# A minibinder for alpha-ribazole phosphatase

The target was alpha-ribazole phosphatase from Eubacteriales.

Target sequence: MWNRTEDKIKAKITWIRHGMTQANGEHRYIGKTDEPLSETGIRLLQEKKKEYFSSPPEFLYTSPMKRCVQTAELLFERNPILIPEWKEMDFGQFEGKNYEELKDDPCYQKWIDSNGTLPFPGGESREQFIRRSMEGFDWMMSDILKRSEKNTGIQNGTDPQYLKSNCGTEIPVVAVVHGGTIMAVLSSFTGGEYFDFQVKNGEGYETVLEWIQGSWKITSLTKI

Starting binder sequence: MNEKLMEEILEELESAEGFQLSDKVYVYSLFRDYIDGKLNDEELKEEFKKFLKHVELVTLASIG

Predicted starting complex, target first:
Amino acid sequence: MWNRTEDKIKAKITWIRHGMTQANGEHRYIGKTDEPLSETGIRLLQEKKKEYFSSPPEFLYTSPMKRCVQTAELLFERNPILIPEWKEMDFGQFEGKNYEELKDDPCYQKWIDSNGTLPFPGGESREQFIRRSMEGFDWMMSDILKRSEKNTGIQNGTDPQYLKSNCGTEIPVVAVVHGGTIMAVLSSFTGGEYFDFQVKNGEGYETVLEWIQGSWKITSLTKI
Amino acid sequence: MNEKLMEEILEELESAEGFQLSDKVYVYSLFRDYIDGKLNDEELKEEFKKFLKHVELVTLASIG
């Protein structure tokens, strides 16, 4: 009886921050405002597509925000599965504003002095954002397992659970999200500092997750 | 007026994480005030540090 570690399902999740928007280029806080990709953002993603994103995933998930959906459709030419819990941080009073509009705001000065750790006034705290980002993650993993059980390709009595591997099958998944979503999820799994996992528009991380002793564990983490 | 200081500020800006070409619009407005005598050397440095901190934080914390 030896089906424990060799029966584990692995998910290879590529986390991609959406492409550039106009607000990103102007150093504005853009959260709930459903801004599309800029022309520059589209061009940069098309260049990135040629270099790094040539293999299609089995499963494609996104934040519901237009900039994430557009990024996923441009890179992978298919409709993603939306995860509502992955919408961007609510920046509250800072939404849509740049430095010239914020520099004389006492709330912004206080927020700056905290090194970005205080809640956004009228918005979300980092703790709230991390919590719902992880709810979205949990939902995605459940959905992957459900869909993978339906996608058996093993014929003639071969155990469907082993379809993915001789104990090494990796399910390729892509998640197109916000930079904060990546930071929230990866810091939660690694115990690392939140900002250690920041990425530029169109960049991301590749992770391998394994189900070990009743929970998902990251067993490989690579910046892309 | 210290032209070396303005050159050093531009070099630091262009090396910053999250630098965008549009950032120069604001920095050149600071240089205009500096040249006009509205800011001294210390005030120019201070205003630039505040702007650079915004660029850092909006880049690191902002994800939109």

All structures and binding effects described here were inferred by computation, not observed in experiments.

## Around target H27 and Y99

Round 1 combined the binder mutations E17→Y, D23→E and I63→N, and predicted engagement of the target waned. Binder Y17 only grazed target H27, while E23 kept the aspartate's hydrogen bond to that histidine. In the binder's tail, N63 retained a backbone hydrogen bond to target R17 but lost the isoleucine's packing against target G179 and M183. Binder G18 and S22 also lost hydrogen bonds. Giving up nonpolar contact may have hurt, but no mutation could be blamed individually.

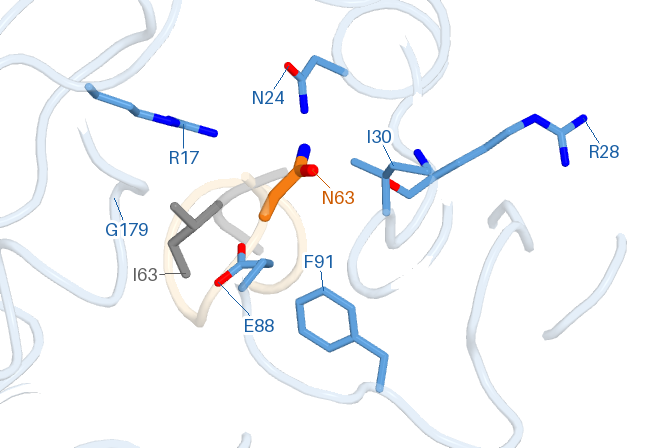
Binder I63→N near target R17, F91 and G179, with the old side chain in gray, the new one in orange and target residues in blue. These views use one predicted model apiece and draw its polar contacts as dashes; the text goes by what most predictions agree on, which may be fewer bonds.

With E17→A, G18→L and L60→A in place in round 2, the binder was predicted to engage the target less well than the parent sequence, the best design so far. Binder A17 gained a backbone hydrogen bond to target K200, but L18 lacked the one glycine had made to target H27. Binder A60 still touched target F195 but no longer reached Q198. Either loss could have contributed.

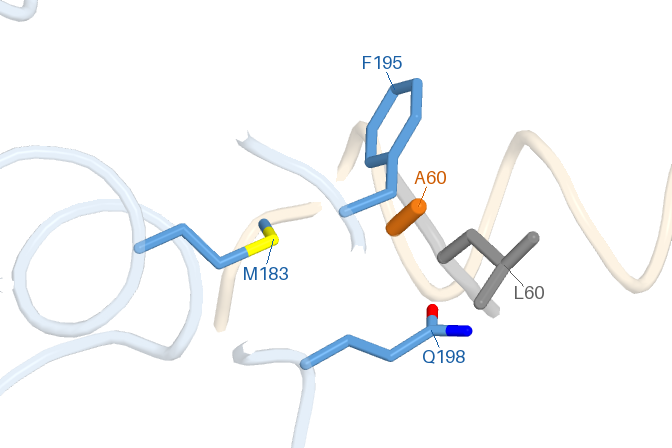
Binder L60→A beside target M183, F195 and Q198.

In round 3, F51→Y in the binder was expected to leave affinity about the same. Both rings packed against target Y99 from helix 3, and the added hydroxyl found no new partner. The parent sequence kept F51.

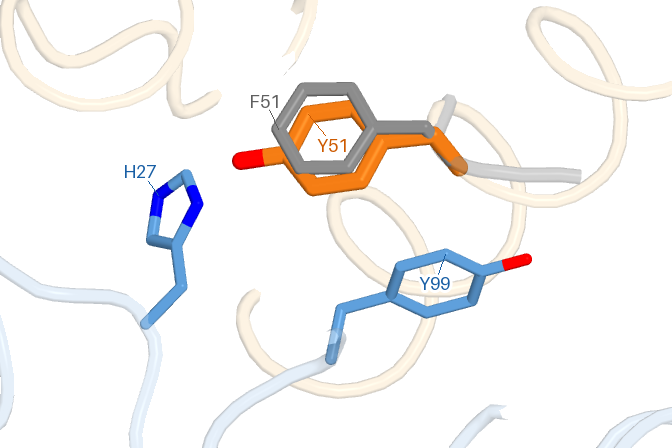
Binder F51→Y with target H27 and Y99.

Next to the parent sequence, the S22→T variant of round 4 was predicted to bind about equally well. Threonine preserved the hydroxyl, and with it the hydrogen bond from binder helix 2 to the backbone of target G25. Its extra methyl group brought no evident benefit, and it was not adopted.

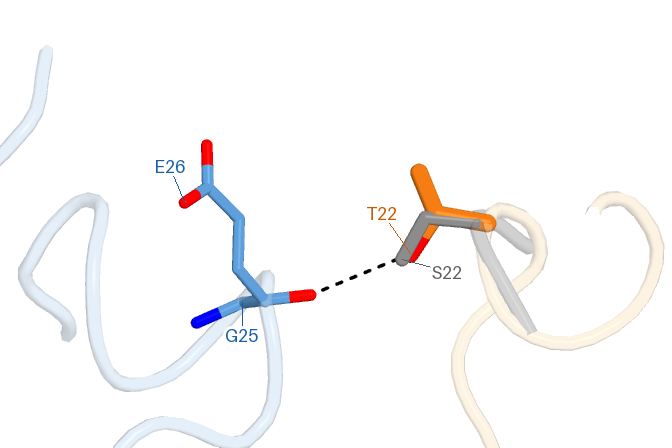
Binder S22→T beside target G25 and E26.

The D23→K variant of round 5 was expected to bind far less tightly than the parent sequence. Binder D23 had hydrogen-bonded to target H27, whereas the lysine variant could not be placed reliably on the target at all. Replacing a short, negative hydrogen-bond acceptor with a long, positive donor plausibly spoiled the pairing.

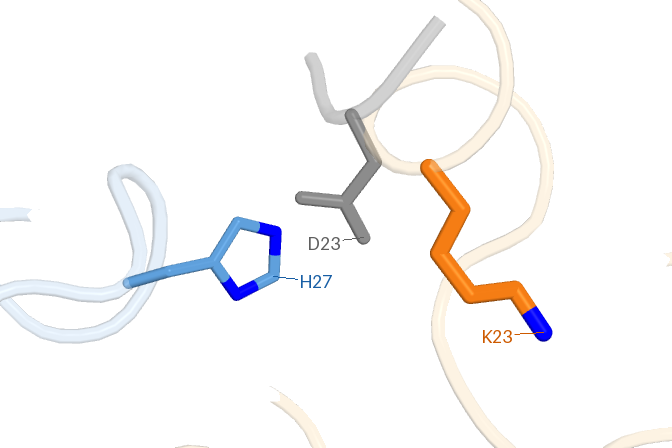
Binder D23→K and target H27.

## Helix 3 and the C-terminal tail

Round 6 made the mutation T59→F, and the binder's predicted hold on the target tightened. Binder T59 had only brushed target H27 and Q198. Phenylalanine packed against target Q198 and K200 and made a backbone hydrogen bond to Q198, while binder S62 gained a bond to the backbone of target V199. A ring can lie along the aliphatic stems of such polar side chains, which probably helped seat the end of helix 3. This variant became the parent sequence.

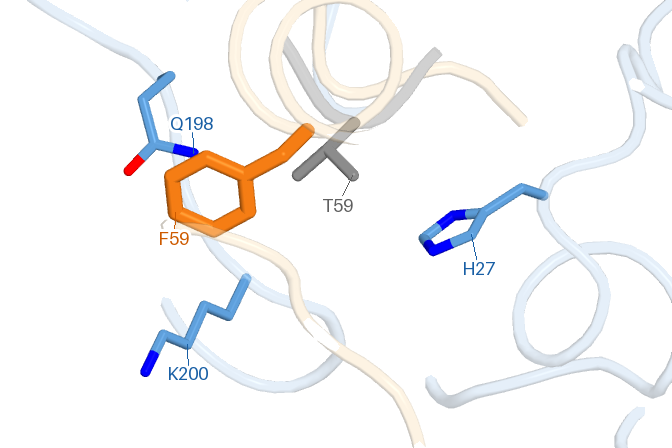
Binder T59→F with target H27, Q198 and K200.

Round 7 tried F51→M, and predicted engagement fell sharply. Methionine still packed on target Y99, and binder K50 and H54 even gained contacts, but binder F59 lost its backbone bond to target Q198. Since tyrosine had been tolerated at position 51, a flat, rigid ring may have mattered more than simply touching target Y99.

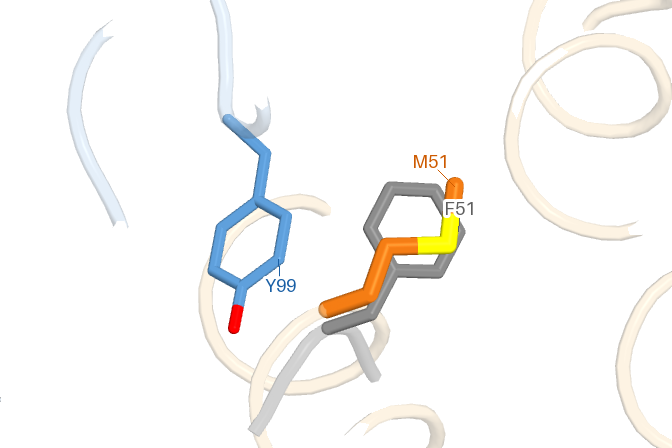
Binder F51→M against target Y99.

With G64→H in place in round 8, the target was engaged far less well in the prediction. The binder's terminal glycine had made backbone hydrogen bonds to target H18 and E88. Histidine sat elsewhere, against target M89, R126 and Y194, with a backbone bond to G180. Binder F59, A61 and S62 each lost a contact, suggesting that the bulkier residue had dislodged the tail.

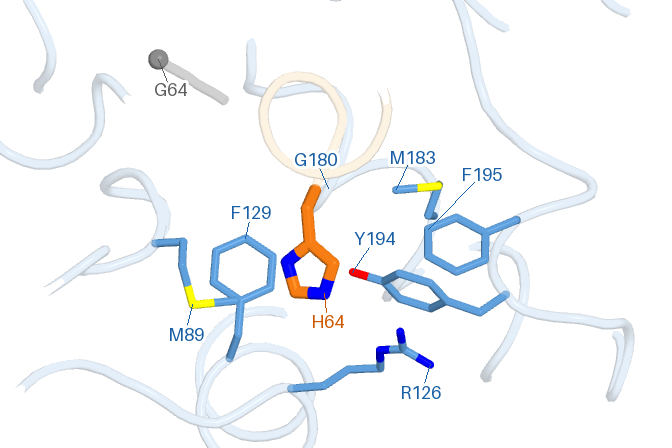
Binder G64→H near target M89, R126, G180 and Y194, with the old binder laid onto the new pose.

In round 9, S62→D in the binder was expected to lower affinity greatly. Serine had packed on target G179 and hydrogen-bonded to target R17 and V199. Aspartate gained a salt bridge with target R17 and bonds to the backbone of G179 and G180, but it also lay close to the negative target E88. Binder I63 lost its backbone bond to target R17. Repulsion and the cost of stripping water from a carboxylate may have outweighed the gains.

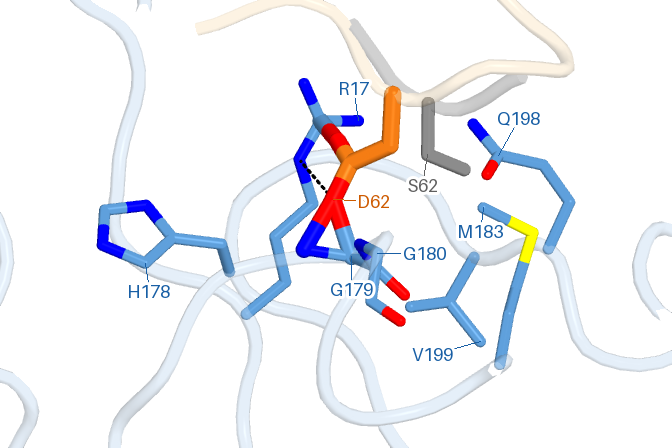
Binder S62→D among target R17, H178, G179 and G180.

Next to the parent sequence, the S62→E variant of round 10 was predicted to bind much worse. Glutamate also formed a salt bridge with target R17, but reached toward target N24 and gave up serine's contacts with G179 and V199. Binder F59 and A61 lost contacts too. Taken together, the two acids suggested that a small, neutral side chain suited this position better than a charge partner for target R17.

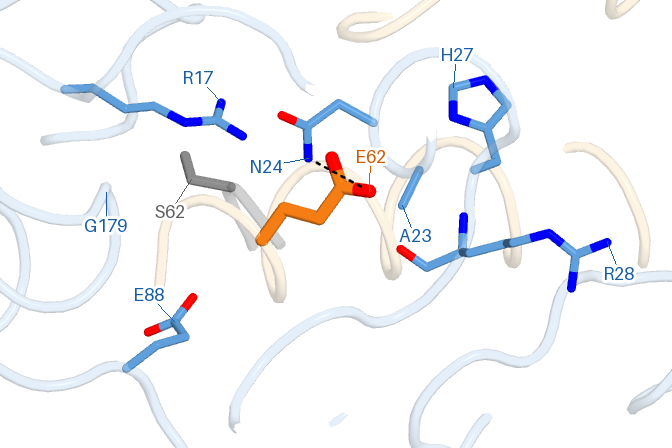
Binder S62→E near target R17, N24 and E88.

The A61→F variant of round 11 was expected to bind more tightly than the parent sequence. Alanine had touched only target F195, while phenylalanine also reached target W111 and G116. Binder G64 added a backbone bond to target H178. The ring apparently filled spare room between aromatic residues, burying more nonpolar surface. The parent sequence now carried both F59 and F61.

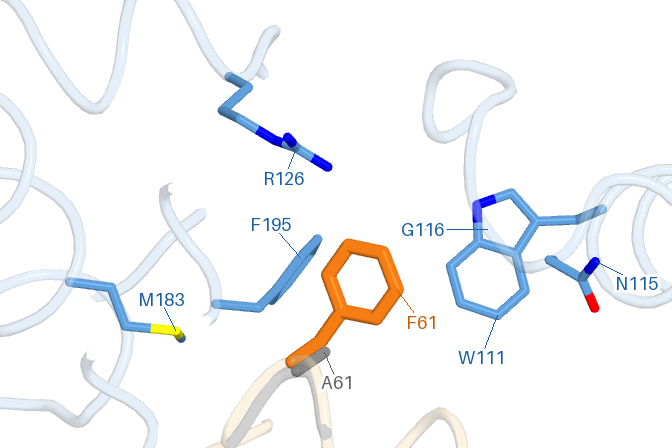
Binder A61→F with target W111, G116 and F195.

Round 12 combined K53→M, L57→F and L60→I, and the predicted hold became much looser. Binder M53 kept packing on target I112 but lost lysine's hydrogen bond to N115. Binder F57 added target G116 to leucine's contacts with W111, I112 and N115, and binder I60 reached target M183 and Q198 as well as F195. Meanwhile, binder S22 and F59 lost hydrogen bonds. The extra packing may have shifted the helix, although the three effects could not be separated.

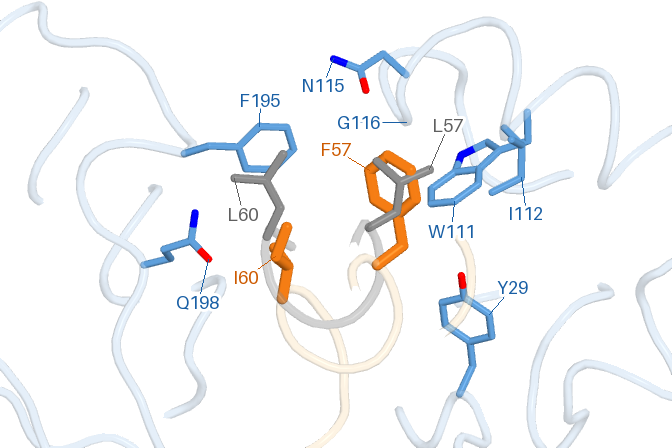
Binder L57→F and L60→I near target W111, I112, N115, F195 and Q198.

Round 13 tried F51→I, and predicted engagement waned. Isoleucine still packed on target Y99, and binder Y26 gained contact with target K103, so the contacts alone did not explain the drop. With both methionine and isoleucine faring worse than the rings, position 51 appeared to prefer an aromatic side chain.

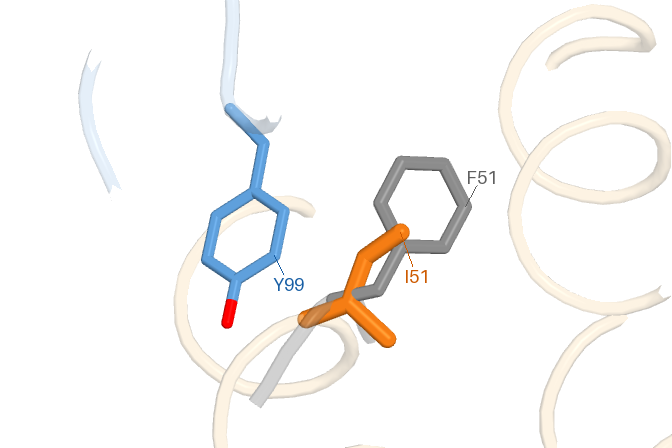
Binder F51→I against target Y99.

With G64→N in place in round 14, the binder was predicted to engage the target less well. Asparagine kept the backbone bonds to target H18 and E88, packed on target I30 and bonded to the backbone of R28 and I30. However, it lost glycine's bonds to target R67 and H178. As with histidine, adding a side chain seemed to pull the terminus away from its polar partners.

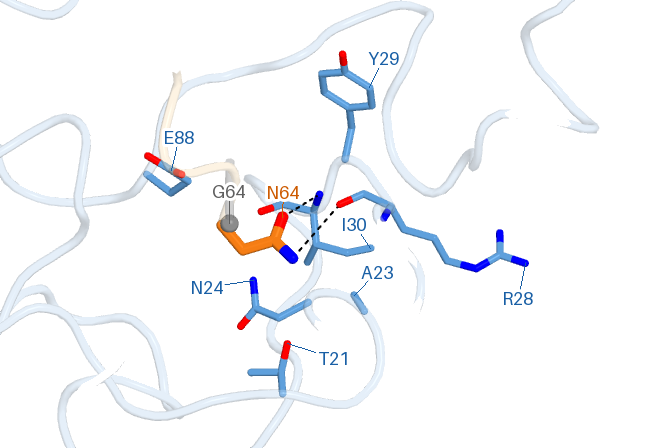
Binder G64→N near target R28, I30 and E88.

## Helix 2 and the surrounding contacts

In round 15, Q20→M, S22→Q and L60→K in the binder were together expected to raise affinity. Binder M20 kept glutamine's packing on target G25 and H27 and also reached the target's own M20. Binder Q22 traded serine's bond to target G25 for packing on target E26. Binder K60 lay against target F195 as leucine had, while binder G64 lost its bond to target H178. Broader packing around positions 20 and 22 may have helped, but no mutation was tested alone. All three entered the parent sequence.

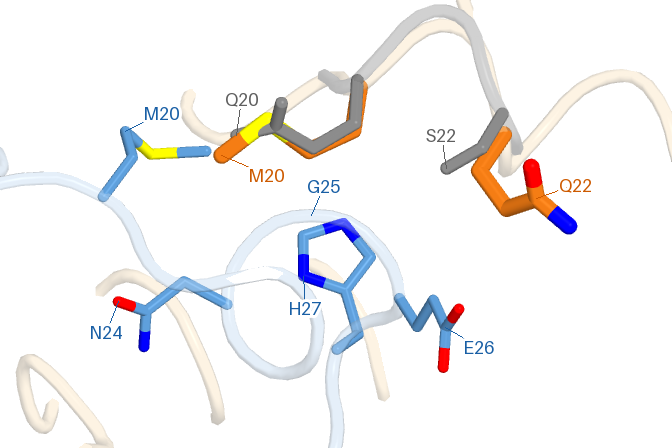
Binder Q20→M and S22→Q with target M20, G25, E26 and H27.

Round 16 brought together Y26→W, L57→Q and G64→Y, and next to the parent sequence this variant was predicted to bind far worse. No trustworthy arrangement of the complex emerged, so its contacts were unknown. Binder Y26 had packed on target Y99 and E100, and binder L57 on target W111, I112 and N115. A bulky residue at position 64 was a plausible culprit given the earlier rounds, but the other mutations could also have contributed.

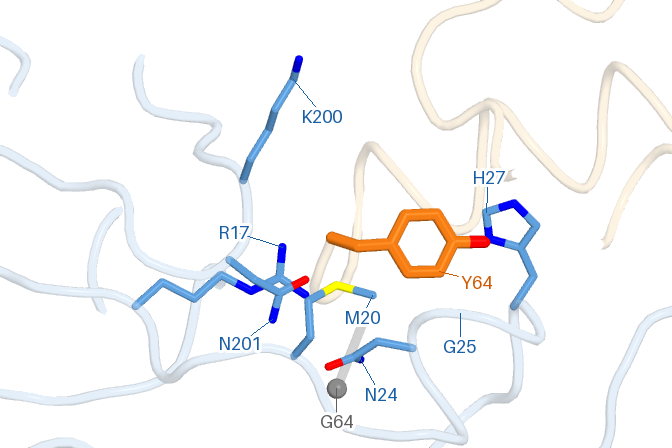
Binder G64→Y near target R17, N24, H27 and K200, with the variant laid onto the earlier design's pose.

The Y26→F, L57→F and S62→Y variant of round 17 was expected to bind much less tightly. Both new phenylalanines kept their predecessors' packing partners. Binder Y62 packed on target G179 and M183 but lost serine's hydrogen bonds to target R17, Q198 and V199, and binder K53 and F59 each lost a bond. This fitted a need for a small polar residue at position 62, without isolating it as the cause.

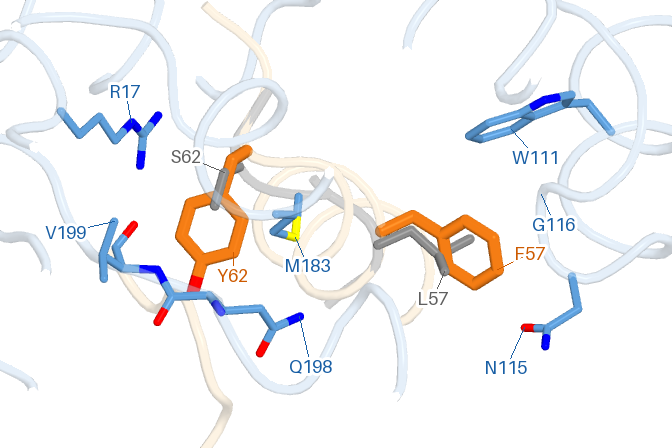
Binder S62→Y and L57→F near target R17, W111, N115, M183 and Q198.

Round 18 made the mutation D23→N, and the predicted hold loosened greatly. Asparagine still hydrogen-bonded to target H27, and binder G64 regained its bond to target H178, so the contacts offered no explanation. Asparagine and lysine both removed the negative charge, which may therefore have mattered. Glutamate kept the charge but had been tried only alongside other mutations.

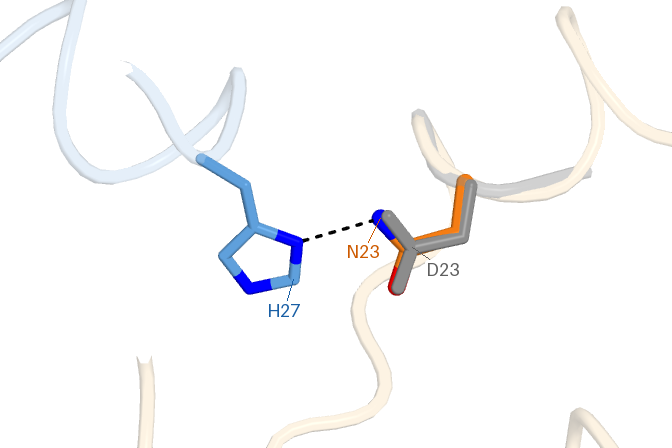
Binder D23→N and target H27.

## The whole interface

The best design was the parent sequence from round 15, carrying Q20→M, S22→Q, T59→F, L60→K and A61→F. It was predicted to bind far better than the starting design, with a confidently modelled interface.

Final binder sequence: MNEKLMEEILEELESAEGFMLQDKVYVYSLFRDYIDGKLNDEELKEEFKKFLKHVELVFKFSIG

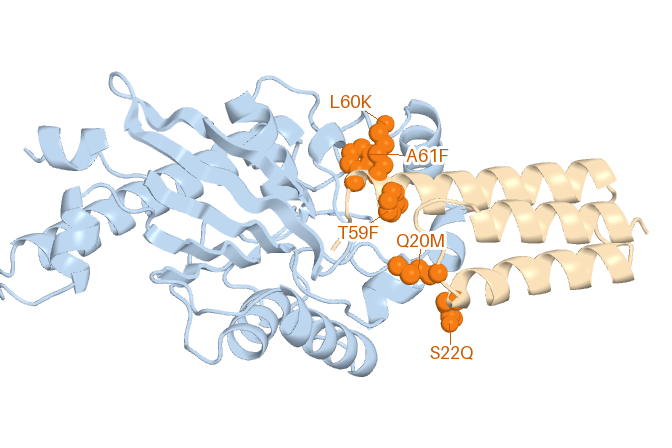
The whole final complex, with the target in pale blue, the binder in pale orange and side chains that differ from the start as orange spheres.

The predictions favored aromatic packing along binder helix 3: F59 against target Q198 and K200, F61 among target W111, G116 and F195, and phenylalanine or tyrosine at 51 against target Y99. Binder K53, H54, L57 and V58 formed the rest of that face, though none was varied alone. Near target H27, the predictions favored aspartate at binder position 23, while binder M20, Q22 and K60 were supported only as a group.

In the binder's tail, they favored a small, neutral S62 and a terminal G64, with backbone bonds from residues 62 to 64 reaching target R17, H18, R67 and E88. They argued against acids at 62, added side chains at 64, nonaromatic residues at 51 and loss of the negative charge at 23, even when the replacement kept old contacts or made new ones.